The starting design was a 124-residue nanobody that sat along the N-terminal strand of its target, a putative anti-sigma-B factor antagonist (anti-anti-sigma-B factor) from Legionella. All the structures and outcomes described here were computed, and none was measured in an experiment.

Target sequence: MTTIKFKPETNLTFKTVVTVRNQLYQAMAESPAEKFCLDLSAVNHCDSAGLALIIEARKLCKQKNKIFDVVGISPETQSLAEFCGVKSLLQFA

Starting nanobody: DVQLVESGGGLVQPGGSLRLSCAASGFTFSSYTMGWFRQAPGKEREFIGAIGWGGLIFYYAVSEKGRFTISRDNSKNTLYLQMNSLRPEDTAVYYCAAFDASMNYFRVDRALYWGQGTLVTVSS

Backbone model:
């Protein structure tokens, strides 16, 4: 049994989300891992496309019966989530 | 010739720390997913964790419970395992292994290359 931790080192924006999504899906494809942790501590900027990717990761984990955890969310990203009405879906620690 | 050489093993007291290294040569290190396994006497080789070729995706076995940290330095062709809060049950030979870049399910029979192992003994 394993935990997947994904720590992107790029911005999460319209220009980058396709690449980041591909990495995320590849990590989870047929994986037996019980938990997925998205570590955003190296992400400097996140727009609404990036936020949508975080929400998609949560939904994918739920579909696959994996525990989803997100850490290192910047104050900027938290404010964006609140503005977009999705703060409760991200379950900040 | 592909070669993986582990180092940094030794005798350590319970609660102590060790950092293992795996020096790679003979292949394009940055194109492979790298993993750590261990084998205690009389036991099957057990997966500890792995790190993707870009250094961004980490896979950890649930049994390590956050005590171990995997990292890699592609410029030095080296894989690392930082082990903290060591316990007697961590006593084993530790092996590094190379996997296809796309690997996300780490079984012994899926490794492309193996190192020779380094012994870690945790004993008071």
């Amino acid at each position: 049994m394993t935990t997947i931790k994904f720590k992107p080192e790029t911005n999460l924006t319209f220009k980058t989300v396709v690449t980041v999504r591909n990495q995320l899906y590849q990590a989870m494809a047929e994986s037996p891992a019980e938990k997925f942790c998205l570590d955003l501590s190296a992400v400097n900027h996140c727009d609404s496309a990036g936020l949508a990717l975080i929400i998609e990761a949560r939904k994918l984990c739920k579909q696959k019966n994996k525990i989803f955890d997100v850490v290192g969310i910047s104050p900027e990203t938290q404010s964006l989530a609140e503005f977009c009405g999705v703060k409760s879906l991200l379950q900040f620690a | 010739d592909v070669q993986l050489v582990e180092s940094g093993g030794g005798l350590v007291q319970p609660g102590g720390s060790l950092r293992l290294s795996c020096a790679a040569s003979g292949f394009t290190f940055s194109s492979y997913t790298m993993g750590w396994f261990r084998q205690a006497p009389g036991k099957e080789r057990e997966f500890i964790g792995a790190i993707g070729w870009g250094g961004l995706i980490f896979y950890y076995a649930v049994s390590e419970k956050g005590r171990f940290t995997i990292s890699r330095d592609n410029s030095k062709n080296t894989l690392y395992l930082q082990m903290n809060s060591l316990r007697p049950e961590d006593t084993a030979v530790y092996y590094c292994a190379a996997f296809d870049a796309s690997m996300n399910y780490f079984r012994v029979d899926r490794a492309l290359y193996w190192g020779q192992g380094t012994l870690v003994t945790v004993s008071s």

Residues are numbered sequentially along each chain, without an antibody numbering scheme. CDR2 and the adjoining framework paired with the target much like an added β-strand: nanobody Leu56, Phe58, Tyr60 and Val62 made main-chain hydrogen bonds with target Lys7, Lys5, Thr3 and Met1, respectively. Leu56 also lay against the target's Phe6 and Glu9, Phe58 against its Lys5, Tyr59 against its Ile4, and Val62 against its Met1 and Thr2. Nanobody Ile57 bridged from target Phe6 to the helical residues Gln23 and Ala27. From CDR3, Asn104 touched target Ala27 and hydrogen-bonded to the backbone of Gln26, Ala27 and Ala29, while Tyr105 rested on target Pro32. Each mutant of the nanobody was made from the running best and compared with it.

The first mutant had glutamine in place of Phe58, and its predicted affinity was far lower. The phenyl ring had lain along target Lys5, whereas the mutant could not be placed with confidence. Lysine offers a long hydrocarbon stem, which a ring probably covers better than a polar amide.

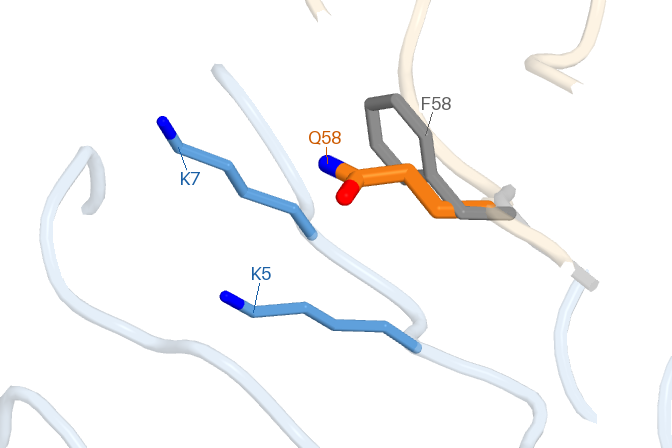
Glutamine in place of Phe58 near target Lys5 and Lys7, with the old side chain in gray, the new one in orange and target residues in blue. Throughout, dashed lines are the polar contacts of just the one model drawn; the discussion ignores those that don't recur across predictions.

With threonine in place of Asn104 and aspartate in place of Tyr105, predicted affinity was higher. Thr104 kept the hydrogen bond to the backbone of target Ala29, gave up those to Gln26 and Ala27, and nestled against Ala27 and Ser31. Asp105 stayed on target Pro32. In CDR2, Tyr59 gained a hydrogen bond to the backbone of target Ala27, and Ile57 lost touch with target Gln23. Compact side chains may suit the target loop that follows the helix, though neither substitution could be credited alone. Both were carried forward in the new running best.

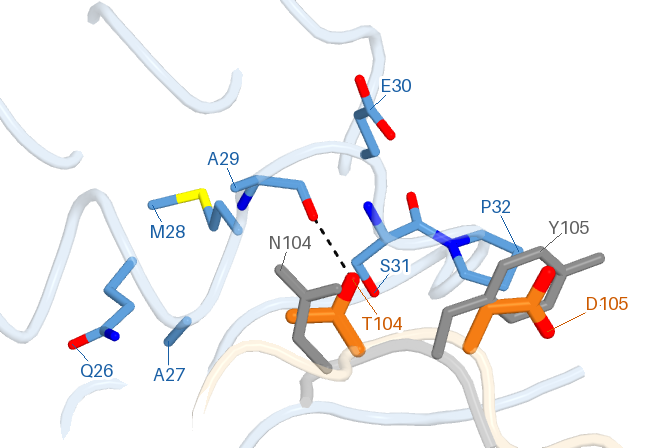
Threonine in place of Asn104 and aspartate in place of Tyr105, beside target Gln26 through Pro32.

Tryptophan in place of Leu56, together with valine in place of Ile57, gave much lower predicted affinity. Both original CDR2 residues had touched target Phe6, and no reliable binding mode emerged without them. Enlarging one while shortening the other may have spoiled their shared fit around that ring.

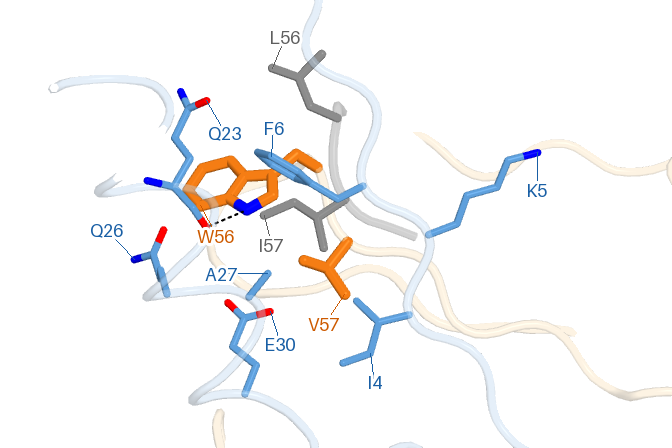
Tryptophan in place of Leu56 and valine in place of Ile57, with target residues including Phe6, Gln23 and Ala27.

Glutamate in place of Asp109 left predicted affinity essentially unchanged. Neither acid made a lasting target contact from this CDR3 position, so an extra methylene presumably mattered little. The running best kept its aspartate.

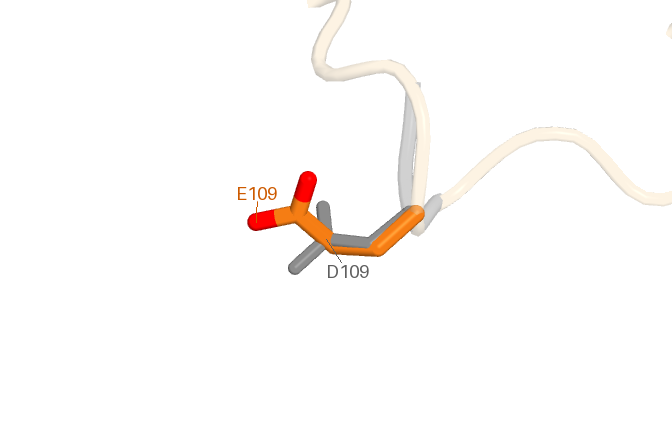
Glutamate in place of Asp109, with no target residue close enough to draw.

Putting glutamate in place of Phe58 made predicted affinity far lower. The main-chain hydrogen bond and the packing with target Lys5 both survived, so the contacts did not explain the drop. An acid beside a lysine looks attractive, but exposed charge pairs often gain little in water, perhaps too little here to replace the ring.

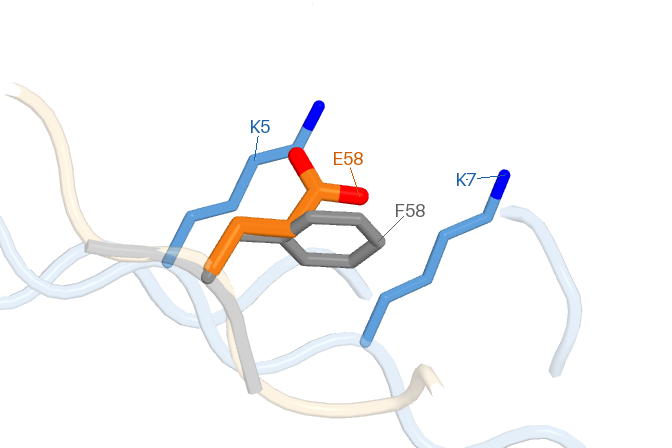
Glutamate in place of Phe58, beside target Lys5 and Lys7.

The mutant with methionine in place of Tyr59 and isoleucine in place of Thr104 had much lower predicted affinity. Tyr59 had hydrogen-bonded to the target backbone at Ala27, and Thr104 at Ala29. Both replacements lacked a hydroxyl, which may have mattered, but the mutant's position on the target was uncertain and the two effects could not be separated.

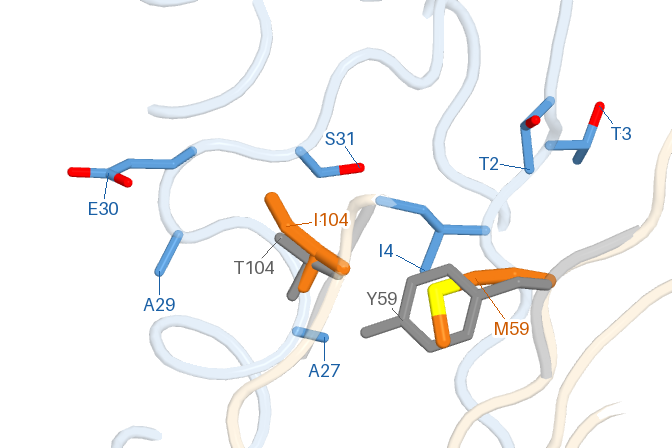
Methionine in place of Tyr59 and isoleucine in place of Thr104, laid onto the earlier pose near target Ile4, Ala27, Ala29 and Ser31.

For tryptophan in place of Ile57, predicted affinity was far lower. Isoleucine had fitted between target Phe6 on the strand and Ala27 on the helix, and the mutant yielded no dependable complex. The much larger indole was probably hard to accommodate in this design.

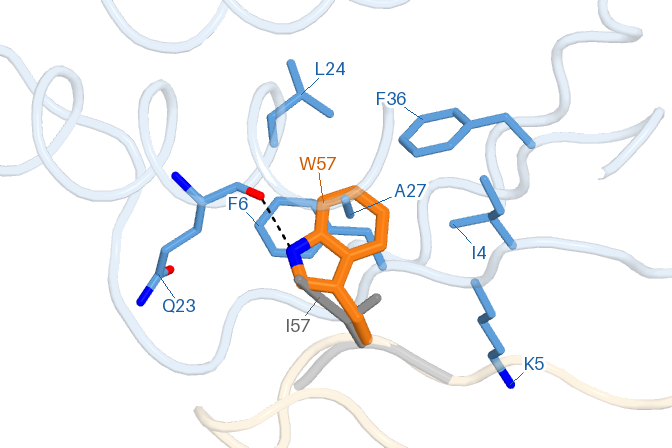
Tryptophan in place of Ile57, among target residues including Phe6, Gln23, Leu24 and Phe36.

Lysine in place of Trp53 gave higher predicted affinity and became part of the running best. The tryptophan, in CDR2, had only grazed target Gln26, and the lysine made no persistent contact. No new interaction accounted for the gain, although a flexible, charged side chain may suit the rim of the interface better than a little-used aromatic.

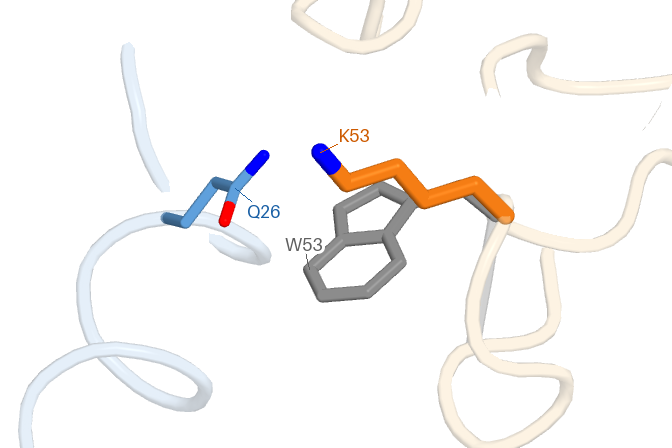
Lysine in place of Trp53, near target Gln26.

With asparagine in place of Tyr59, predicted affinity came out much lower. In the running best, the tyrosine lay against target Thr2 and Ile4 while hydrogen-bonding to the backbone of Ala27. The mutant had no well-defined placement, and asparagine was plausibly too short and polar to cover that surface.

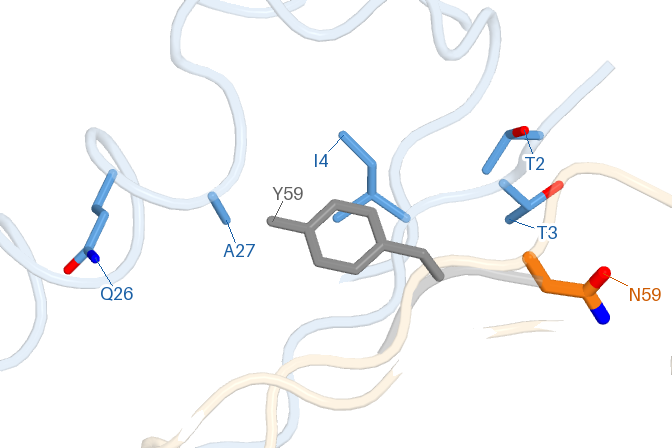
Asparagine in place of Tyr59, laid onto the earlier pose near target Thr2, Ile4 and Ala27.

Glutamate in place of Phe58 was then tried alongside Lys53, and predicted affinity was far lower. Contact with target Lys5 again persisted, but nanobody Tyr59 and Thr104 lost their hydrogen bonds to the target backbone at Ala27 and Ser31, respectively. This suggested that the ring might also help seat the rest of the interface.

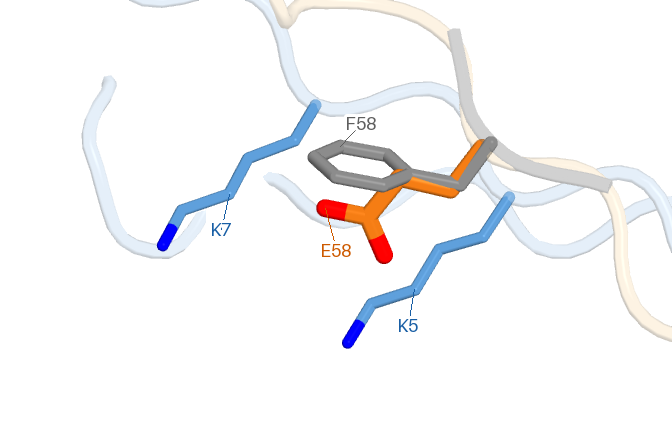
Glutamate in place of Phe58, with target Lys5 and Lys7.

Combining tyrosine in place of Leu56 with glutamate in place of Phe58 left predicted affinity much lower. Both positions kept their main-chain pairing. Tyr56 still touched target Phe6 but exchanged Glu9 for Gln23, while Glu58 no longer lay along target Lys5. The same hydrogen bonds from nanobody Tyr59 and Thr104 disappeared. Strand pairing apparently could not make up for poorly matched side chains.

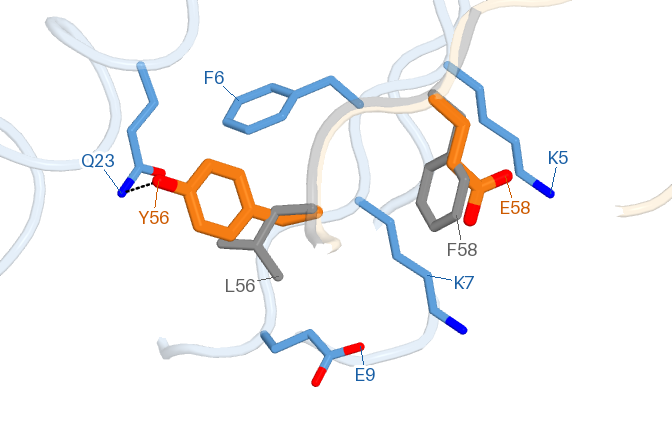
Tyrosine in place of Leu56 and glutamate in place of Phe58, near target Lys5, Phe6, Lys7, Glu9 and Gln23.

With asparagine in place of Gly52, predicted affinity was higher, and this mutant became the running best. The CDR2 glycine had made no stable contact, and the asparagine merely brushed target Gln26. Around it, nanobody Ile57 traded target Phe6 for Gln26, Thr104 moved its hydrogen bond from the backbone of target Ala29 to that of Glu30, and Tyr59 lost its bond to target Ala27. These exchanges did not obviously add up to a gain. Replacing a flexible glycine may have steadied the loop.

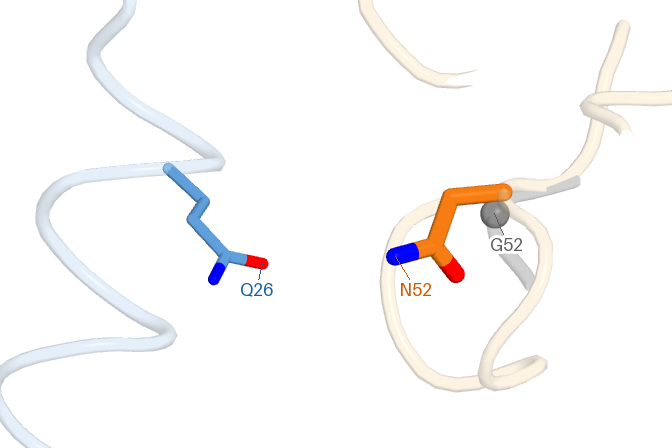
Asparagine in place of Gly52, near target Gln26.

Glutamine in place of Tyr59 produced far lower predicted affinity. Tyrosine had been resting on target Ile4, and glutamine kept that contact, added packing against Thr2, and hydrogen-bonded to Thr2 and Ser31. The richer set of contacts was thus no guide to the outcome. Such hydrogen bonds may merely replace ones made with water, while the broad aromatic surface is lost.

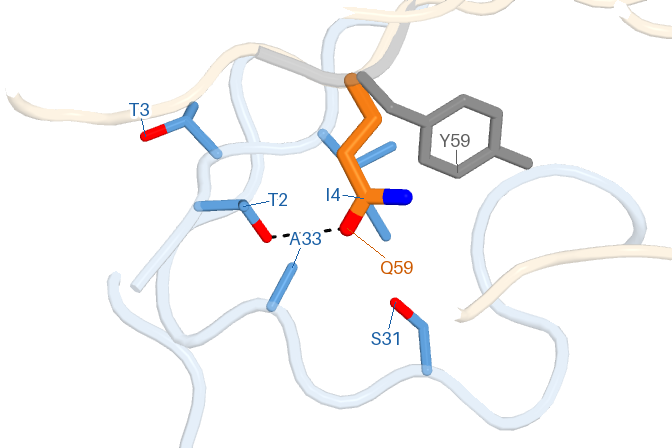
Glutamine in place of Tyr59, with target residues including Thr2, Ile4 and Ser31.

When valine stood in place of Asp105, predicted affinity was lower. Either residue touched target Pro32, and the mutant even restored the contact of Ile57 with target Phe6 and the bond from Thr104 to the backbone of target Ala29. The contacts left the loss unexplained, but a polar residue may be more comfortable at this edge of the interface.

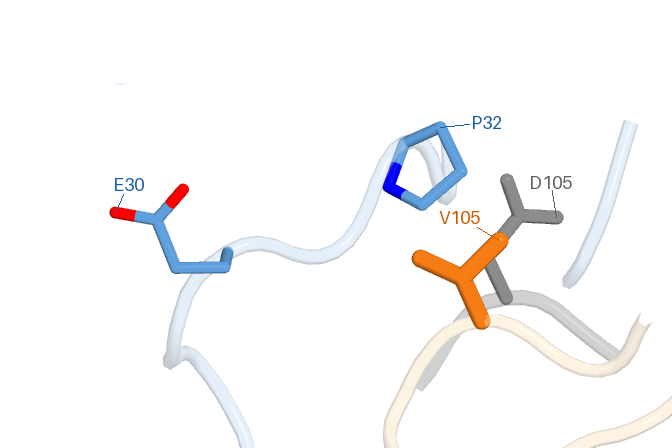
Valine in place of Asp105, beside target Glu30 and Pro32.

Tyrosine in place of Leu56, this time alone, gave much lower predicted affinity. Leucine had touched target Phe6 and Glu9 and paired with the backbone of Lys7. In the mutant the nanobody shifted, bringing Tyr56 against target Gln78, Lys87 and Gln91, with a hydrogen bond to Glu82. The larger ring probably fitted the original site less well.

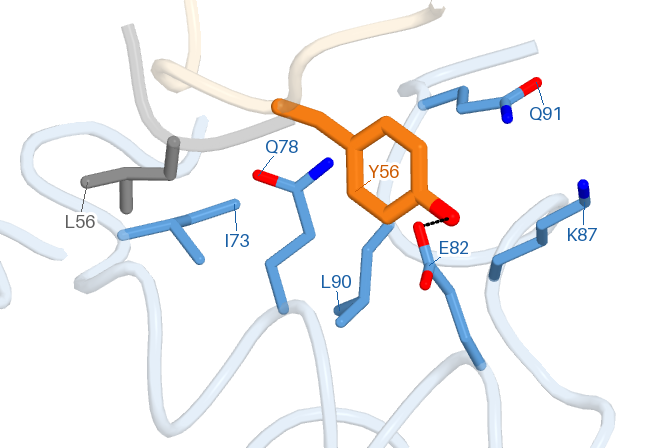
Tyrosine in place of Leu56, with the old nanobody laid onto the new pose near target Gln78, Glu82, Lys87 and Gln91.

A mutant carrying valine in place of Tyr59 and tyrosine in place of Asp105 had lower predicted affinity. Val59 touched target Thr2 instead of Ile4, Tyr105 remained on target Pro32, and nanobody Thr104 came away from target Ser31. Uncovering Ile4 and removing the aspartate could each have contributed.

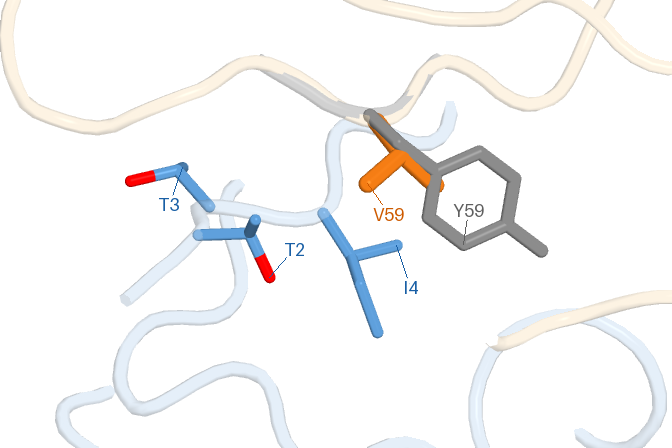
Valine in place of Tyr59, beside target Thr2, Thr3 and Ile4.

With arginine in place of Leu56 and tryptophan in place of Phe58, predicted affinity was far lower. The original pair had covered target Lys5, Phe6 and Glu9, and no trustworthy arrangement was found for the mutant. Either a charge beside Phe6 or extra bulk over Lys5 might have disturbed the strand pairing.

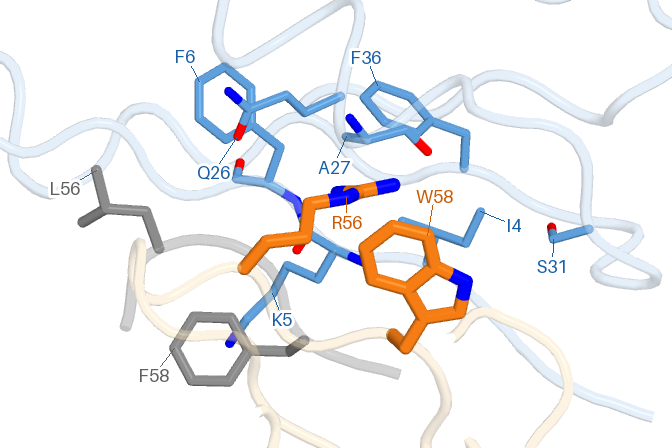
Arginine in place of Leu56 and tryptophan in place of Phe58, laid onto the earlier pose with target residues including Ile4, Lys5 and Phe6.

Tyrosine in place of Phe58, paired with asparagine in place of Thr104, made predicted affinity much lower. Tyr58 preserved both interactions with target Lys5. Asn104 still touched target Ser31 but hydrogen-bonded to the backbone of Ala29 instead of Glu30. Such modest changes did not explain so large a loss or show which substitution caused it.

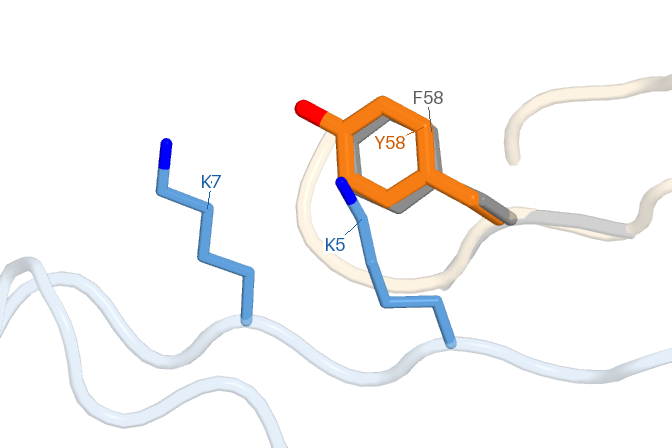
Tyrosine in place of Phe58, beside target Lys5 and Lys7.

Tryptophan in place of Ile57 and tyrosine in place of Thr104 together gave lower predicted affinity. Where Ile57 had touched target Gln26 and Ala27, Trp57 reached Ile4, Phe6, Gln23, Leu24 and Phe36 and hydrogen-bonded to Gln23. Tyr104 spread over target Gln26, Ala27, Glu30 and Ser31 but lacked threonine's bond to the Glu30 backbone. The indole could evidently find room in this setting, yet strain or the lost bond may have outweighed the extra packing.

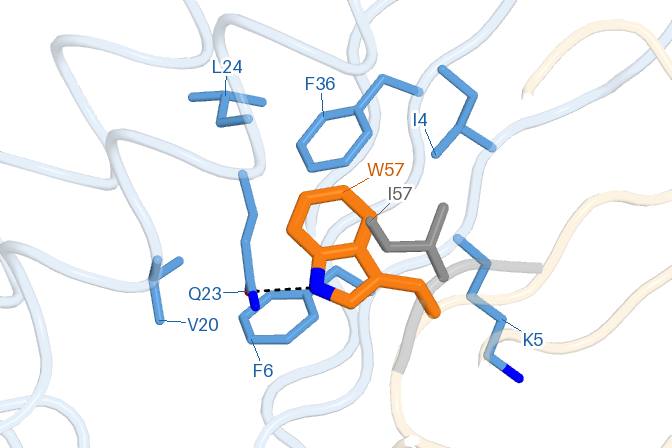
Tryptophan in place of Ile57, among target residues including Ile4, Phe6, Gln23, Leu24 and Phe36.

The best design overall carried asparagine in place of Gly52, lysine in place of Trp53, threonine in place of Asn104 and aspartate in place of Tyr105. Its predicted affinity was far higher than that of the start, and its interface was modelled with confidence.

Final nanobody: DVQLVESGGGLVQPGGSLRLSCAASGFTFSSYTMGWFRQAPGKEREFIGAINKGGLIFYYAVSEKGRFTISRDNSKNTLYLQMNSLRPEDTAVYYCAAFDASMTDFRVDRALYWGQGTLVTVSS

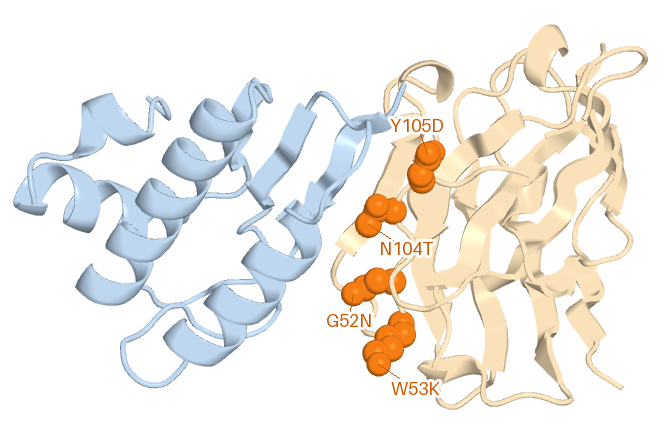
The whole final complex, with the target in pale blue, the nanobody in pale orange and the side chains that differ from the start as orange spheres.

The predictions favored a binder that paired with the target's N-terminal strand through the backbone of Leu56, Phe58, Tyr60 and Val62, and covered the nearby surface with well-sized, largely nonpolar side chains. That meant leucine at 56 against target Phe6 and Glu9, isoleucine at 57 against the target helix, phenylalanine at 58 along target Lys5, and tyrosine at 59 on target Ile4. At the margins they favored polar residues: Asn52 and Lys53 in CDR2, which hardly engaged the target, and the compact CDR3 pair of Thr104 and Asp105 against the target loop from Glu30 to Pro32. They argued against large aromatics at binder positions 56 and 57, glutamine or glutamate at 58, amides at 59 and valine at 105, even where the replacement appeared to add contacts.